# Side-chain changes in a nanobody designed against RelE

The target is the bacterial mRNA interferase RelE: MRYEVEFLETALKEWKALDANTREHFRKKLKERCENPRVPSAKLHGAKDRYKIKLRSAGYRLVYEVEDGRLVVLVIAIGRRDRLEVYAKAARR

The starting binder is a 119-residue nanobody (VHH): QVQLQESGGGLVQAGGSLRLSCAASGFTLSDYFTGWYRQAPGKEREFVAAILESFMLFYADSVKGRFTISRDNAKNTVYLQMNSLKPEDTAVYYCAASDTDSLVEFKYWGQGTQVTVSS

This is the structural model for those sequences.
């Protein structure tokens, strides 16, 4: 594992509001992304080096940015099923 | 039986650096959510930084970019590297550990180490 996960302050507030089961599912996915953070099928276009994680069962989305200089997967935003909501929040961050 | 022992505090001028250590005995830190809190005189204890599962790092916005949390599993020790220190960072720094991934309830606390930043 070469990358570490960090959070923007607003994303940390969203993380804290998740239930424990949802945090556990995201934690597992983030651990996988830290091994190879650039997943082509998950890439968000038109923005920085950003990617998404979807939790089908929980109905949540997570947007992160890859920062090679610090070896960080930076969590930008977390939100529910409305894909426009989480992506709109991430674009303003 | 379970103990957290902080060290590395002291007096430093603004702009300087300190590295705090928190050594654990009686349990394995890597199994726990571990971190640092601080308390200035007359204020409530506030969150500083925490590490979960060796790869998830949490920082208060006031310290982000200046402080780095890390862990050495072989030494069962968590560290807080504090750079670009400001007088506002003056506080007693406490090491804490929890067996949950909650940033709210920490089970174990050290006795604290004083950090004083002079201008």
């Amino acid at each position: 594992m070469r990358y570490e996960v960090e959070f923007l302050e607003t994303a940390l507030k969203e993380w804290k509001a998740l239930d424990a089961n949802t945090r556990e599912h995201f934690r597992k996915k983030l651990k996988e992304r830290c091994e190879n953070p650039r997943v082509p099928s998950a890439k968000l276009h038109g923005a920085k080096d950003r990617y998404k994680i979807k939790l089908r069962s929980a109905g949540y989305r997570l947007v992160y940015e890859v920062e090679d200089g610090r070896l960080v997967v930076l969590v930008i935003a977390i939100g529910r099923r409305d894909r426009l909501e989480v992506y709109a929040k991430a674009a303003r961050r | 039986q379970v103990q957290l022992q902080e060290s590395g505090g002291g007096l430093v001028q603004a702009g300087g650096s300190l590295r705090l250590s928190c050594a654990a005995s009686g349990f394995t830190l890597s199994d726990y959510f571990t971190g640092w809190y601080r308390q200035a005189p007359g204020k409530e204890r506030e969150f500083v930084a925490a590490i979960l599962e060796s790869f998830m790092l949490f920082y208060a916005d006031s310290v982000k970019g200046r402080f780095t949390i890390s862990r050495d599993n072989a030494k069962n020790t968590v560290y807080l590297q504090m750079n670009s220190l400001k007088p506002e960072d003056t506080a007693v720094y406490y090491c804490a550990a929890s067996d949950t991934d909650s940033l709210v309830e920490f089970k174990y606390w050290g006795q604290g180490t004083q950090v004083t930043v002079s201008s």

The site on RelE combines a strand, Glu4 to Phe7, with helical residues including Leu12, Trp15, Lys16, Arg23, Arg27, Leu30 and Lys31. The binder's CDR2 lies along that strand, where Phe55 and Leu57 form backbone hydrogen bonds with RelE Val5, while CDR3 faces the basic helical residues. Numbering is sequential along each chain and follows no antibody scheme.

All structures and outcomes here are computed, and none has been checked by experiment. Each design is made from, and compared with, the best so far, called the incumbent.

## Thr100→Pro

For the Thr100→Pro variant, predicted affinity falls relative to the starting design. Neither residue at this CDR3 position has a steady contact with RelE, but among other shifts, neighbouring Asp101 loses its salt bridges to target Arg23 and Arg27. Proline restricts the backbone and may reshape the loop.

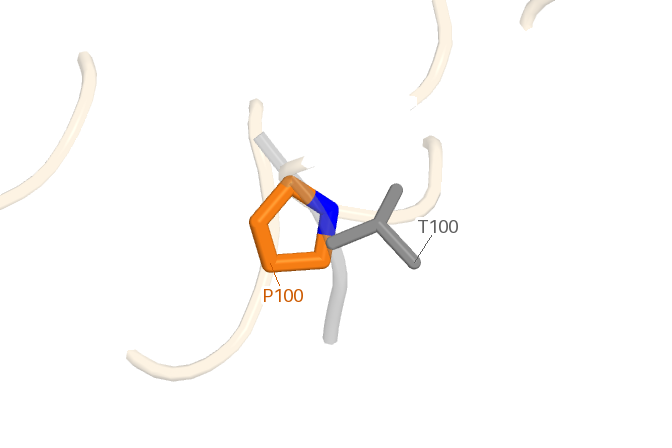
Thr100→Pro, with the old side chain gray and the new one orange; target residues, blue in close-ups, are too distant to appear here. In every panel, a dashed line is a polar contact in that particular model; the text goes by what most predictions agree on, which may be fewer bonds.

## Thr100→Arg

The Thr100→Arg mutant shows diminished binding in the model. The arginine only grazes RelE Arg27, and binder Leu57 loses contact with target Glu6, as it does in the proline variant. These contacts offer no clear explanation, and Thr100 stays.

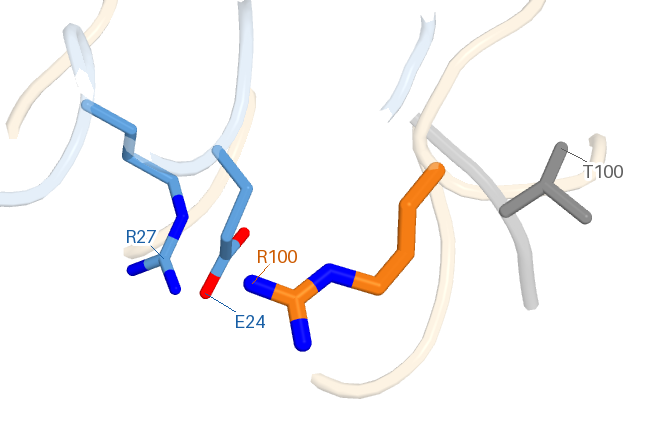
Thr100→Arg beside RelE Glu24 and Arg27.

## Leu52→Gln/Met56→Ile/Leu57→Phe/Val104→Asn

Leu52→Gln/Met56→Ile/Leu57→Phe/Val104→Asn is predicted to make the nanobody bind better, and this design becomes the incumbent. Gln52 rests against RelE Arg27 as leucine did. Ile56 keeps methionine's contacts with target Val5 and Arg27 but gives up Phe7 and Trp15, and binder Phe58 now reaches that tryptophan. Phe57 retains the backbone bond and the contact with target Glu4, though not Glu6, while Asn104 newly brushes target Lys16.

Isoleucine and phenylalanine both suit extended backbones, which might help strand pairing, but no single change can take the credit.

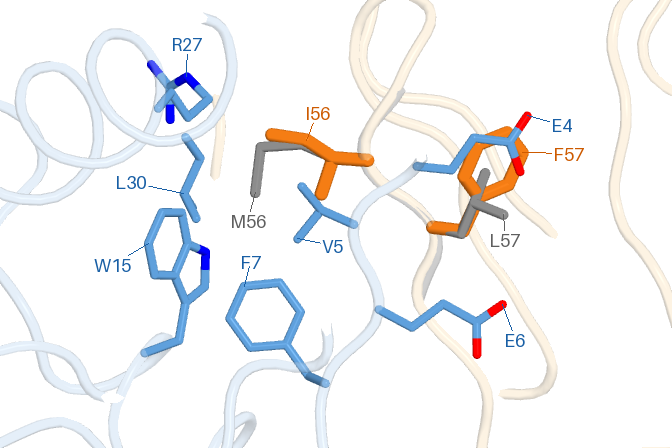
Met56→Ile/Leu57→Phe along RelE Glu4 to Phe7, with Trp15, Arg27 and Leu30.

## Glu53→Asp/Phe55→Leu/Asp101→Glu/Leu103→Met

In the Glu53→Asp/Phe55→Leu/Asp101→Glu/Leu103→Met variant, modelled recognition of RelE is far poorer than in the incumbent. Asp53 keeps the salt bridge to target Arg27. However, where Phe55 lies against target Val5, Leu30, Lys31 and Cys34, the leucine side chain retains only Lys31. Glu101 loses the salt bridges to target Arg23 and Arg27, and residue 103 moves from target Lys16 to Arg23. Several of these changes may contribute.

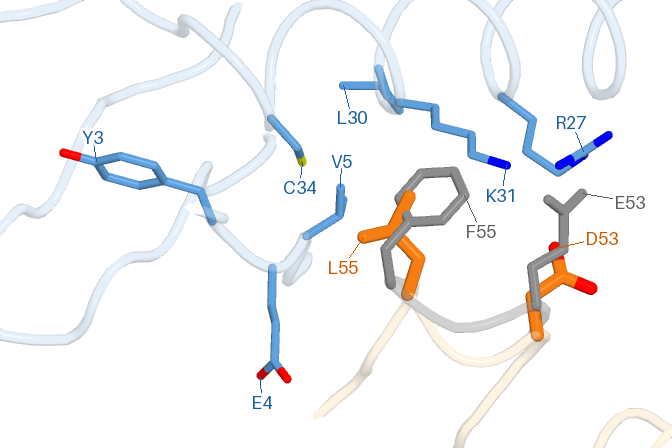
Phe55→Leu/Glu53→Asp near RelE Val5, Arg27, Leu30, Lys31 and Cys34.

## Gln52→Gly/Phe55→Trp/Ser98→Ala/Phe106→Pro

With Gln52→Gly/Phe55→Trp/Ser98→Ala/Phe106→Pro, computed binding deteriorates. Trp55 covers the same RelE residues as phenylalanine, Gly52 loses the contact with target Arg27, and positions 98 and 106 have no steady contact before or after. Gains elsewhere, such as binder Phe47 meeting target Leu12, do not compensate. Glycine and proline may disturb the loops, although their effects are not isolated.

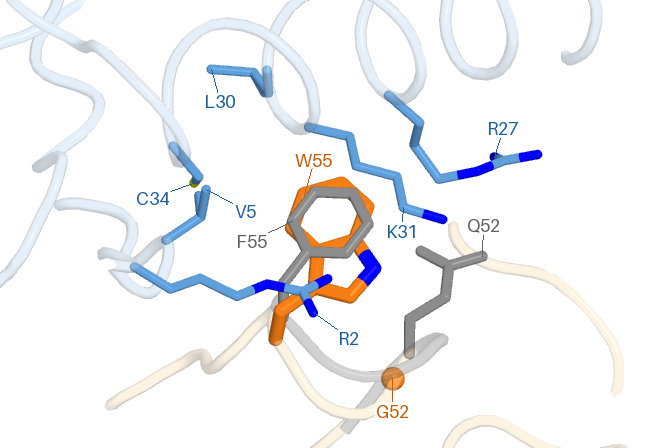
Phe55→Trp/Gln52→Gly with RelE Val5, Arg27, Leu30, Lys31 and Cys34.

## Glu53→Asp

For Glu53→Asp alone, predicted affinity drops. The salt bridge to RelE Arg27 survives, but binder Gln52 loses its contact with that arginine. Aspartate is one methylene shorter, so reach appears to matter as well as charge.

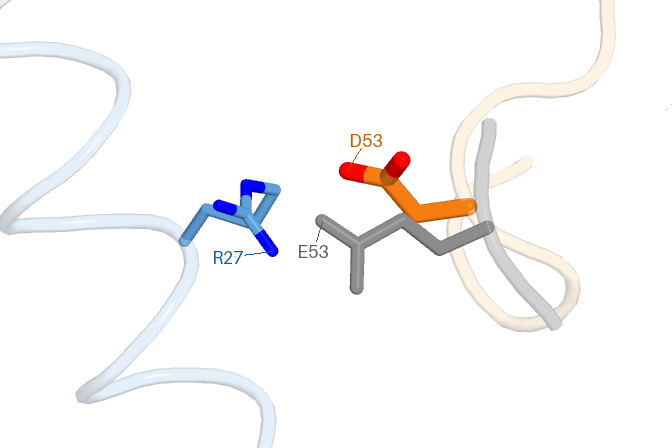
Glu53→Asp opposite RelE Arg27.

## Phe55→Leu

The Phe55→Leu mutant has diminished predicted binding. Its backbone bond to RelE Val5 persists, but the side chain leaves target Val5, Leu30 and Cys34 and lies against Arg2 and Lys31. Leucine probably covers this hydrophobic patch between strand and helix less well than a broad ring.

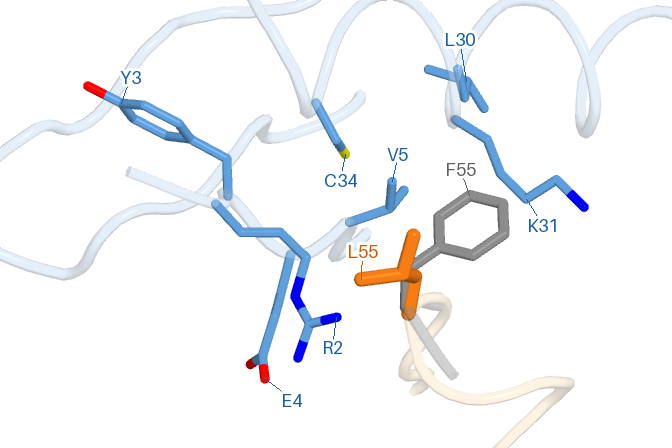
Phe55→Leu among RelE Arg2, Val5, Leu30, Lys31 and Cys34.

## Glu53→Tyr/Phe57→Met/Phe58→His/Tyr59→Arg

Glu53→Tyr/Phe57→Met/Phe58→His/Tyr59→Arg is expected to make the nanobody bind far worse. No reliable complex emerges, so the new contacts are unknown. Plausible costs are the removal of the charge that pairs with RelE Arg27 and a more polar residue where Phe58 meets target Phe7, Leu12 and Trp15.

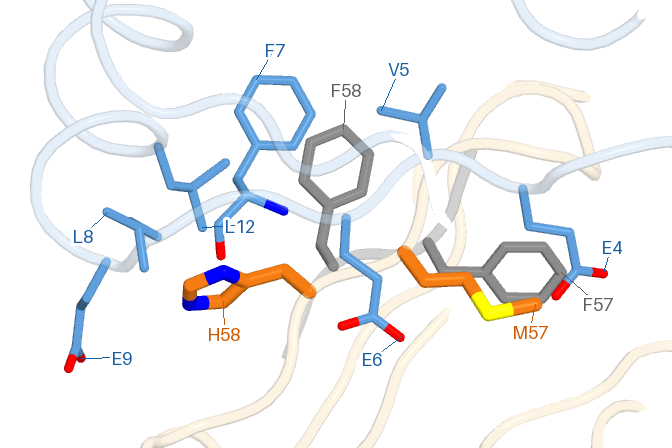
Phe57→Met/Phe58→His beside RelE Glu4 to Glu9 and Leu12.

## Phe55→Tyr/Ile56→Val

In the Phe55→Tyr/Ile56→Val variant, predicted recognition is poorer than in the incumbent. Tyr55 gains a hydrogen bond to the backbone of RelE Arg27 but loses target Leu30 and Cys34. Val56 trades target Arg27 for Phe7. Binder Gln52 now hydrogen-bonds to that arginine, while Glu53 loses its salt bridge. The new hydrogen bonds apparently do not repay the lost packing and ion pair.

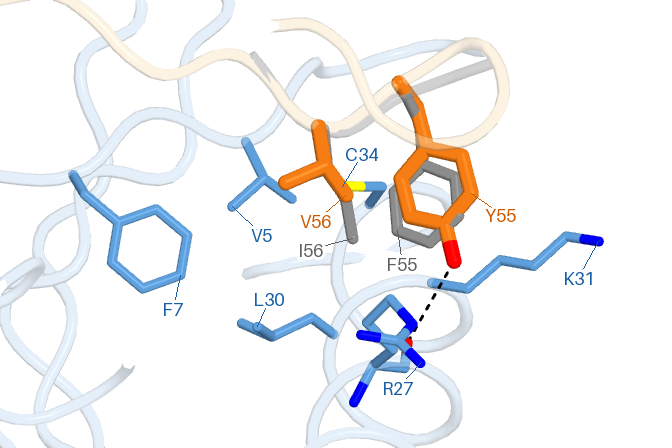
Phe55→Tyr/Ile56→Val with RelE Val5, Phe7, Arg27, Leu30 and Cys34.

## Phe57→Lys

With Phe57→Lys, computed binding is about unchanged, and the incumbent keeps Phe57. Lysine preserves the backbone bond to RelE Val5 and the contact with Glu4, to which it adds a salt bridge. Surface ion pairs often yield little because both charges must shed water, which may be the case here.

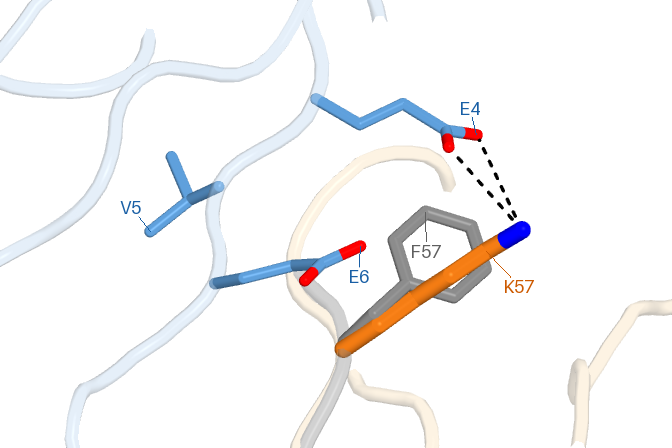
Phe57→Lys against RelE Glu4, Val5 and Glu6.

## Ser102→Asp

For the Ser102→Asp variant, predicted affinity rises, giving a new incumbent. Serine has no steady contact, and aspartate only skims RelE Arg23, but the interface shifts elsewhere. Binder Phe47 meets target Leu12, Gln52 hydrogen-bonds to target Trp15, and Glu53 settles against target Arg27 as Gln52 and Ile56 leave it. Asp101 loses its salt bridge to target Arg23. The benefit may therefore be indirect.

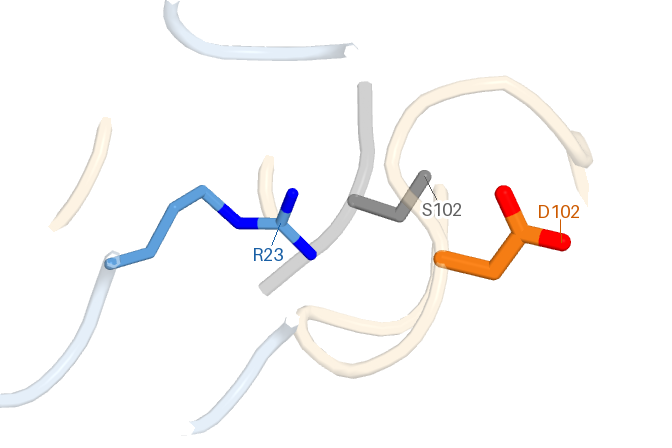
Ser102→Asp near RelE Arg23.

## Leu103→Ile

The Leu103→Ile mutant has weaker modelled binding. Leucine lies against RelE Lys16 and Arg23, whereas isoleucine reaches only Lys16. The shifts seen with Asp102 also reverse, including the hydrogen bond from Gln52 to target Trp15. Branching next to the backbone may fit this loop less well.

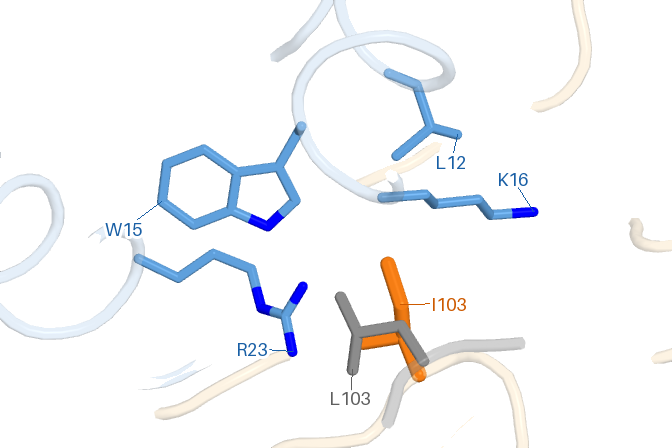
Leu103→Ile with RelE Leu12, Trp15, Lys16 and Arg23.

## Tyr59→His

Tyr59→His is predicted to make the nanobody bind worse. Tyrosine rests against RelE Glu6, which histidine hardly reaches. The smaller ring probably covers less of the target strand.

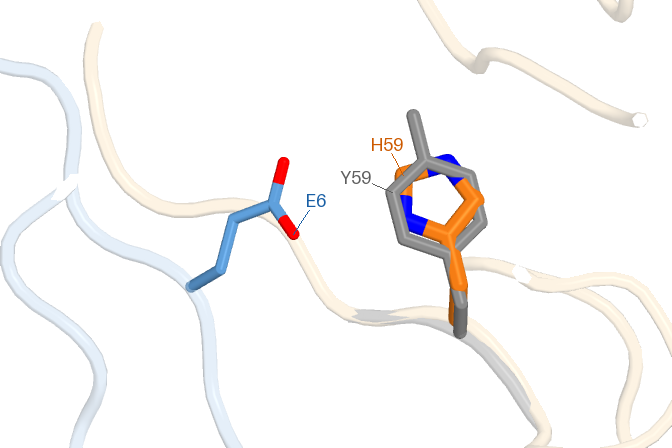
Tyr59→His beside RelE Glu6.

## Phe55→Trp/Phe58→Tyr/Tyr59→Lys/Asp101→Glu

In the Phe55→Trp/Phe58→Tyr/Tyr59→Lys/Asp101→Glu variant, computed recognition is far poorer, and the binder cannot be placed with confidence. The changes alter the rings on RelE's hydrophobic patches, the tyrosine against target Glu6, and a residue with a backbone hydrogen bond to target Arg23. Extra bulk or polarity on those patches may be costly, but the cause is unresolved.

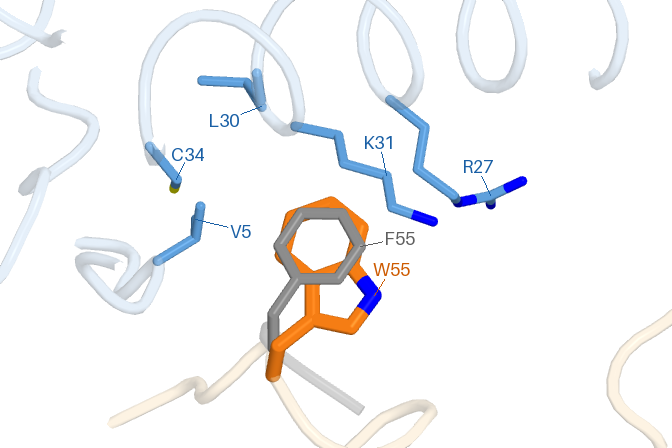
Phe55→Trp with RelE Val5, Arg27, Leu30, Lys31 and Cys34.

## Phe55→Ser/Phe57→Trp

With Phe55→Ser/Phe57→Trp, predicted binding deteriorates sharply, leaving no dependable bound arrangement. In the incumbent, both positions pair with the RelE strand. Serine is probably too small and polar to cover target Val5, Leu30 and Cys34, consistent with the leucine result, though the bulkier Trp57 may contribute.

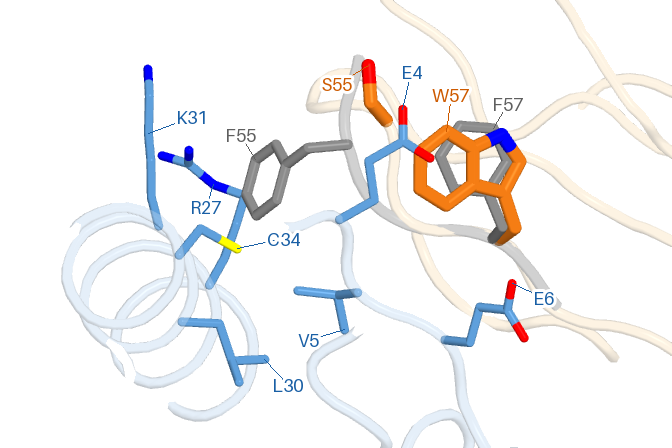
Phe55→Ser/Phe57→Trp overlaid on the earlier design's pose, near RelE Glu4, Val5, Leu30 and Cys34.

## Asp101→Arg/Asp102→Asn

For the Asp101→Arg/Asp102→Asn variant, predicted affinity rises, and both changes pass into the incumbent. Asp101's backbone hydrogen bond to RelE Arg23 gives way to glancing contacts between Arg101 and target Ala20 and Arg23. Asn102 skims that arginine as aspartate did. The contacts do not explain the gain, but they suggest that CDR3 need not carry acids here despite the basic surface opposite.

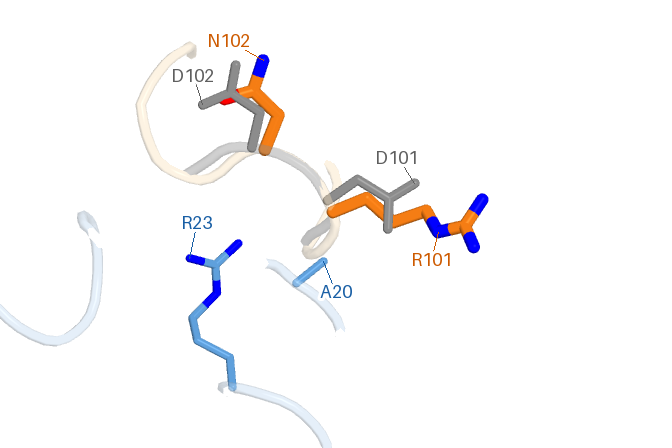
Asp101→Arg/Asp102→Asn near RelE Ala20 and Arg23.

## Phe55→Trp/Ile56→Arg/Phe57→Thr/Leu103→Asp

The Phe55→Trp/Ile56→Arg/Phe57→Thr/Leu103→Asp mutant has greatly diminished predicted binding, and its position on RelE is uncertain. Besides replacing the strand-pairing phenylalanines, it puts charges where Ile56 meets target Val5 and Phe7 and where Leu103 meets target Arg23. Burying Arg56 against nonpolar residues is one plausible penalty.

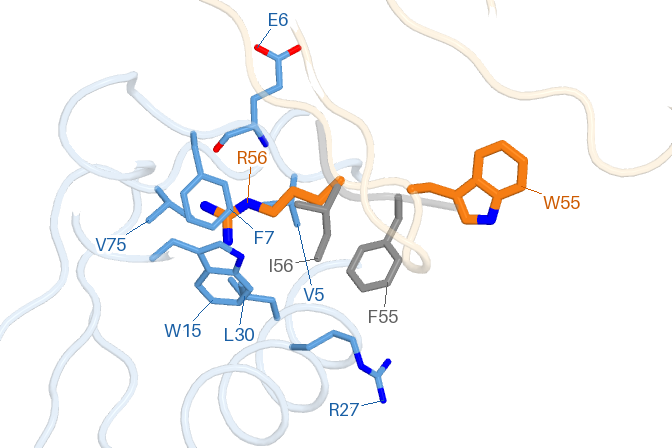
Phe55→Trp/Ile56→Arg overlaid on the earlier design's pose, near RelE Val5, Phe7, Trp15, Arg27 and Leu30.

## The resulting binder and what RelE asks of it

The best design carries Leu52→Gln/Met56→Ile/Leu57→Phe/Asp101→Arg/Ser102→Asn/Val104→Asn. It is predicted to bind far better than the start, with a confidently modelled interface.

Its sequence is: QVQLQESGGGLVQAGGSLRLSCAASGFTLSDYFTGWYRQAPGKEREFVAAIQESFIFFYADSVKGRFTISRDNAKNTVYLQMNSLKPEDTAVYYCAASDTRNLNEFKYWGQGTQVTVSS

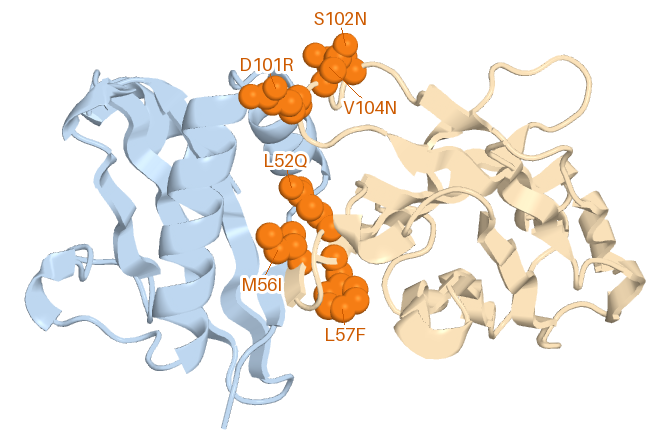
The whole final complex, with RelE pale blue, the binder pale orange and side chains that differ from the start as orange spheres.

The predictions favor a CDR2 that pairs with the RelE strand, through backbone bonds from binder positions 55 and 57, and covers the adjoining hydrophobic surface. At 55, phenylalanine spans target Val5, Leu30, Lys31 and Cys34. Leucine fares worse, as does every design with serine, tyrosine or tryptophan there, although those all carry other changes. Ile56 and Phe58 supply nonpolar surface around target Phe7. Position 57 accepts phenylalanine or lysine, while 59 prefers tyrosine to histidine.

Around this core, the models favor the reach of Glu53 toward target Arg27, leucine over isoleucine at 103, and threonine over proline or arginine at 100. The amides Gln52 and Asn104 hydrogen-bond to target Trp15 and the Lys16 backbone respectively, though their separate value is untested.

The predictions argue against shrinking the side chains at 53, 55 and 59 and, less directly, against polar or charged replacements at 56 and 58. They also caution against designing by charge alone: a new salt bridge at 57 brings no clear computed gain, while replacing the acids at 101 and 102 with arginine and asparagine does.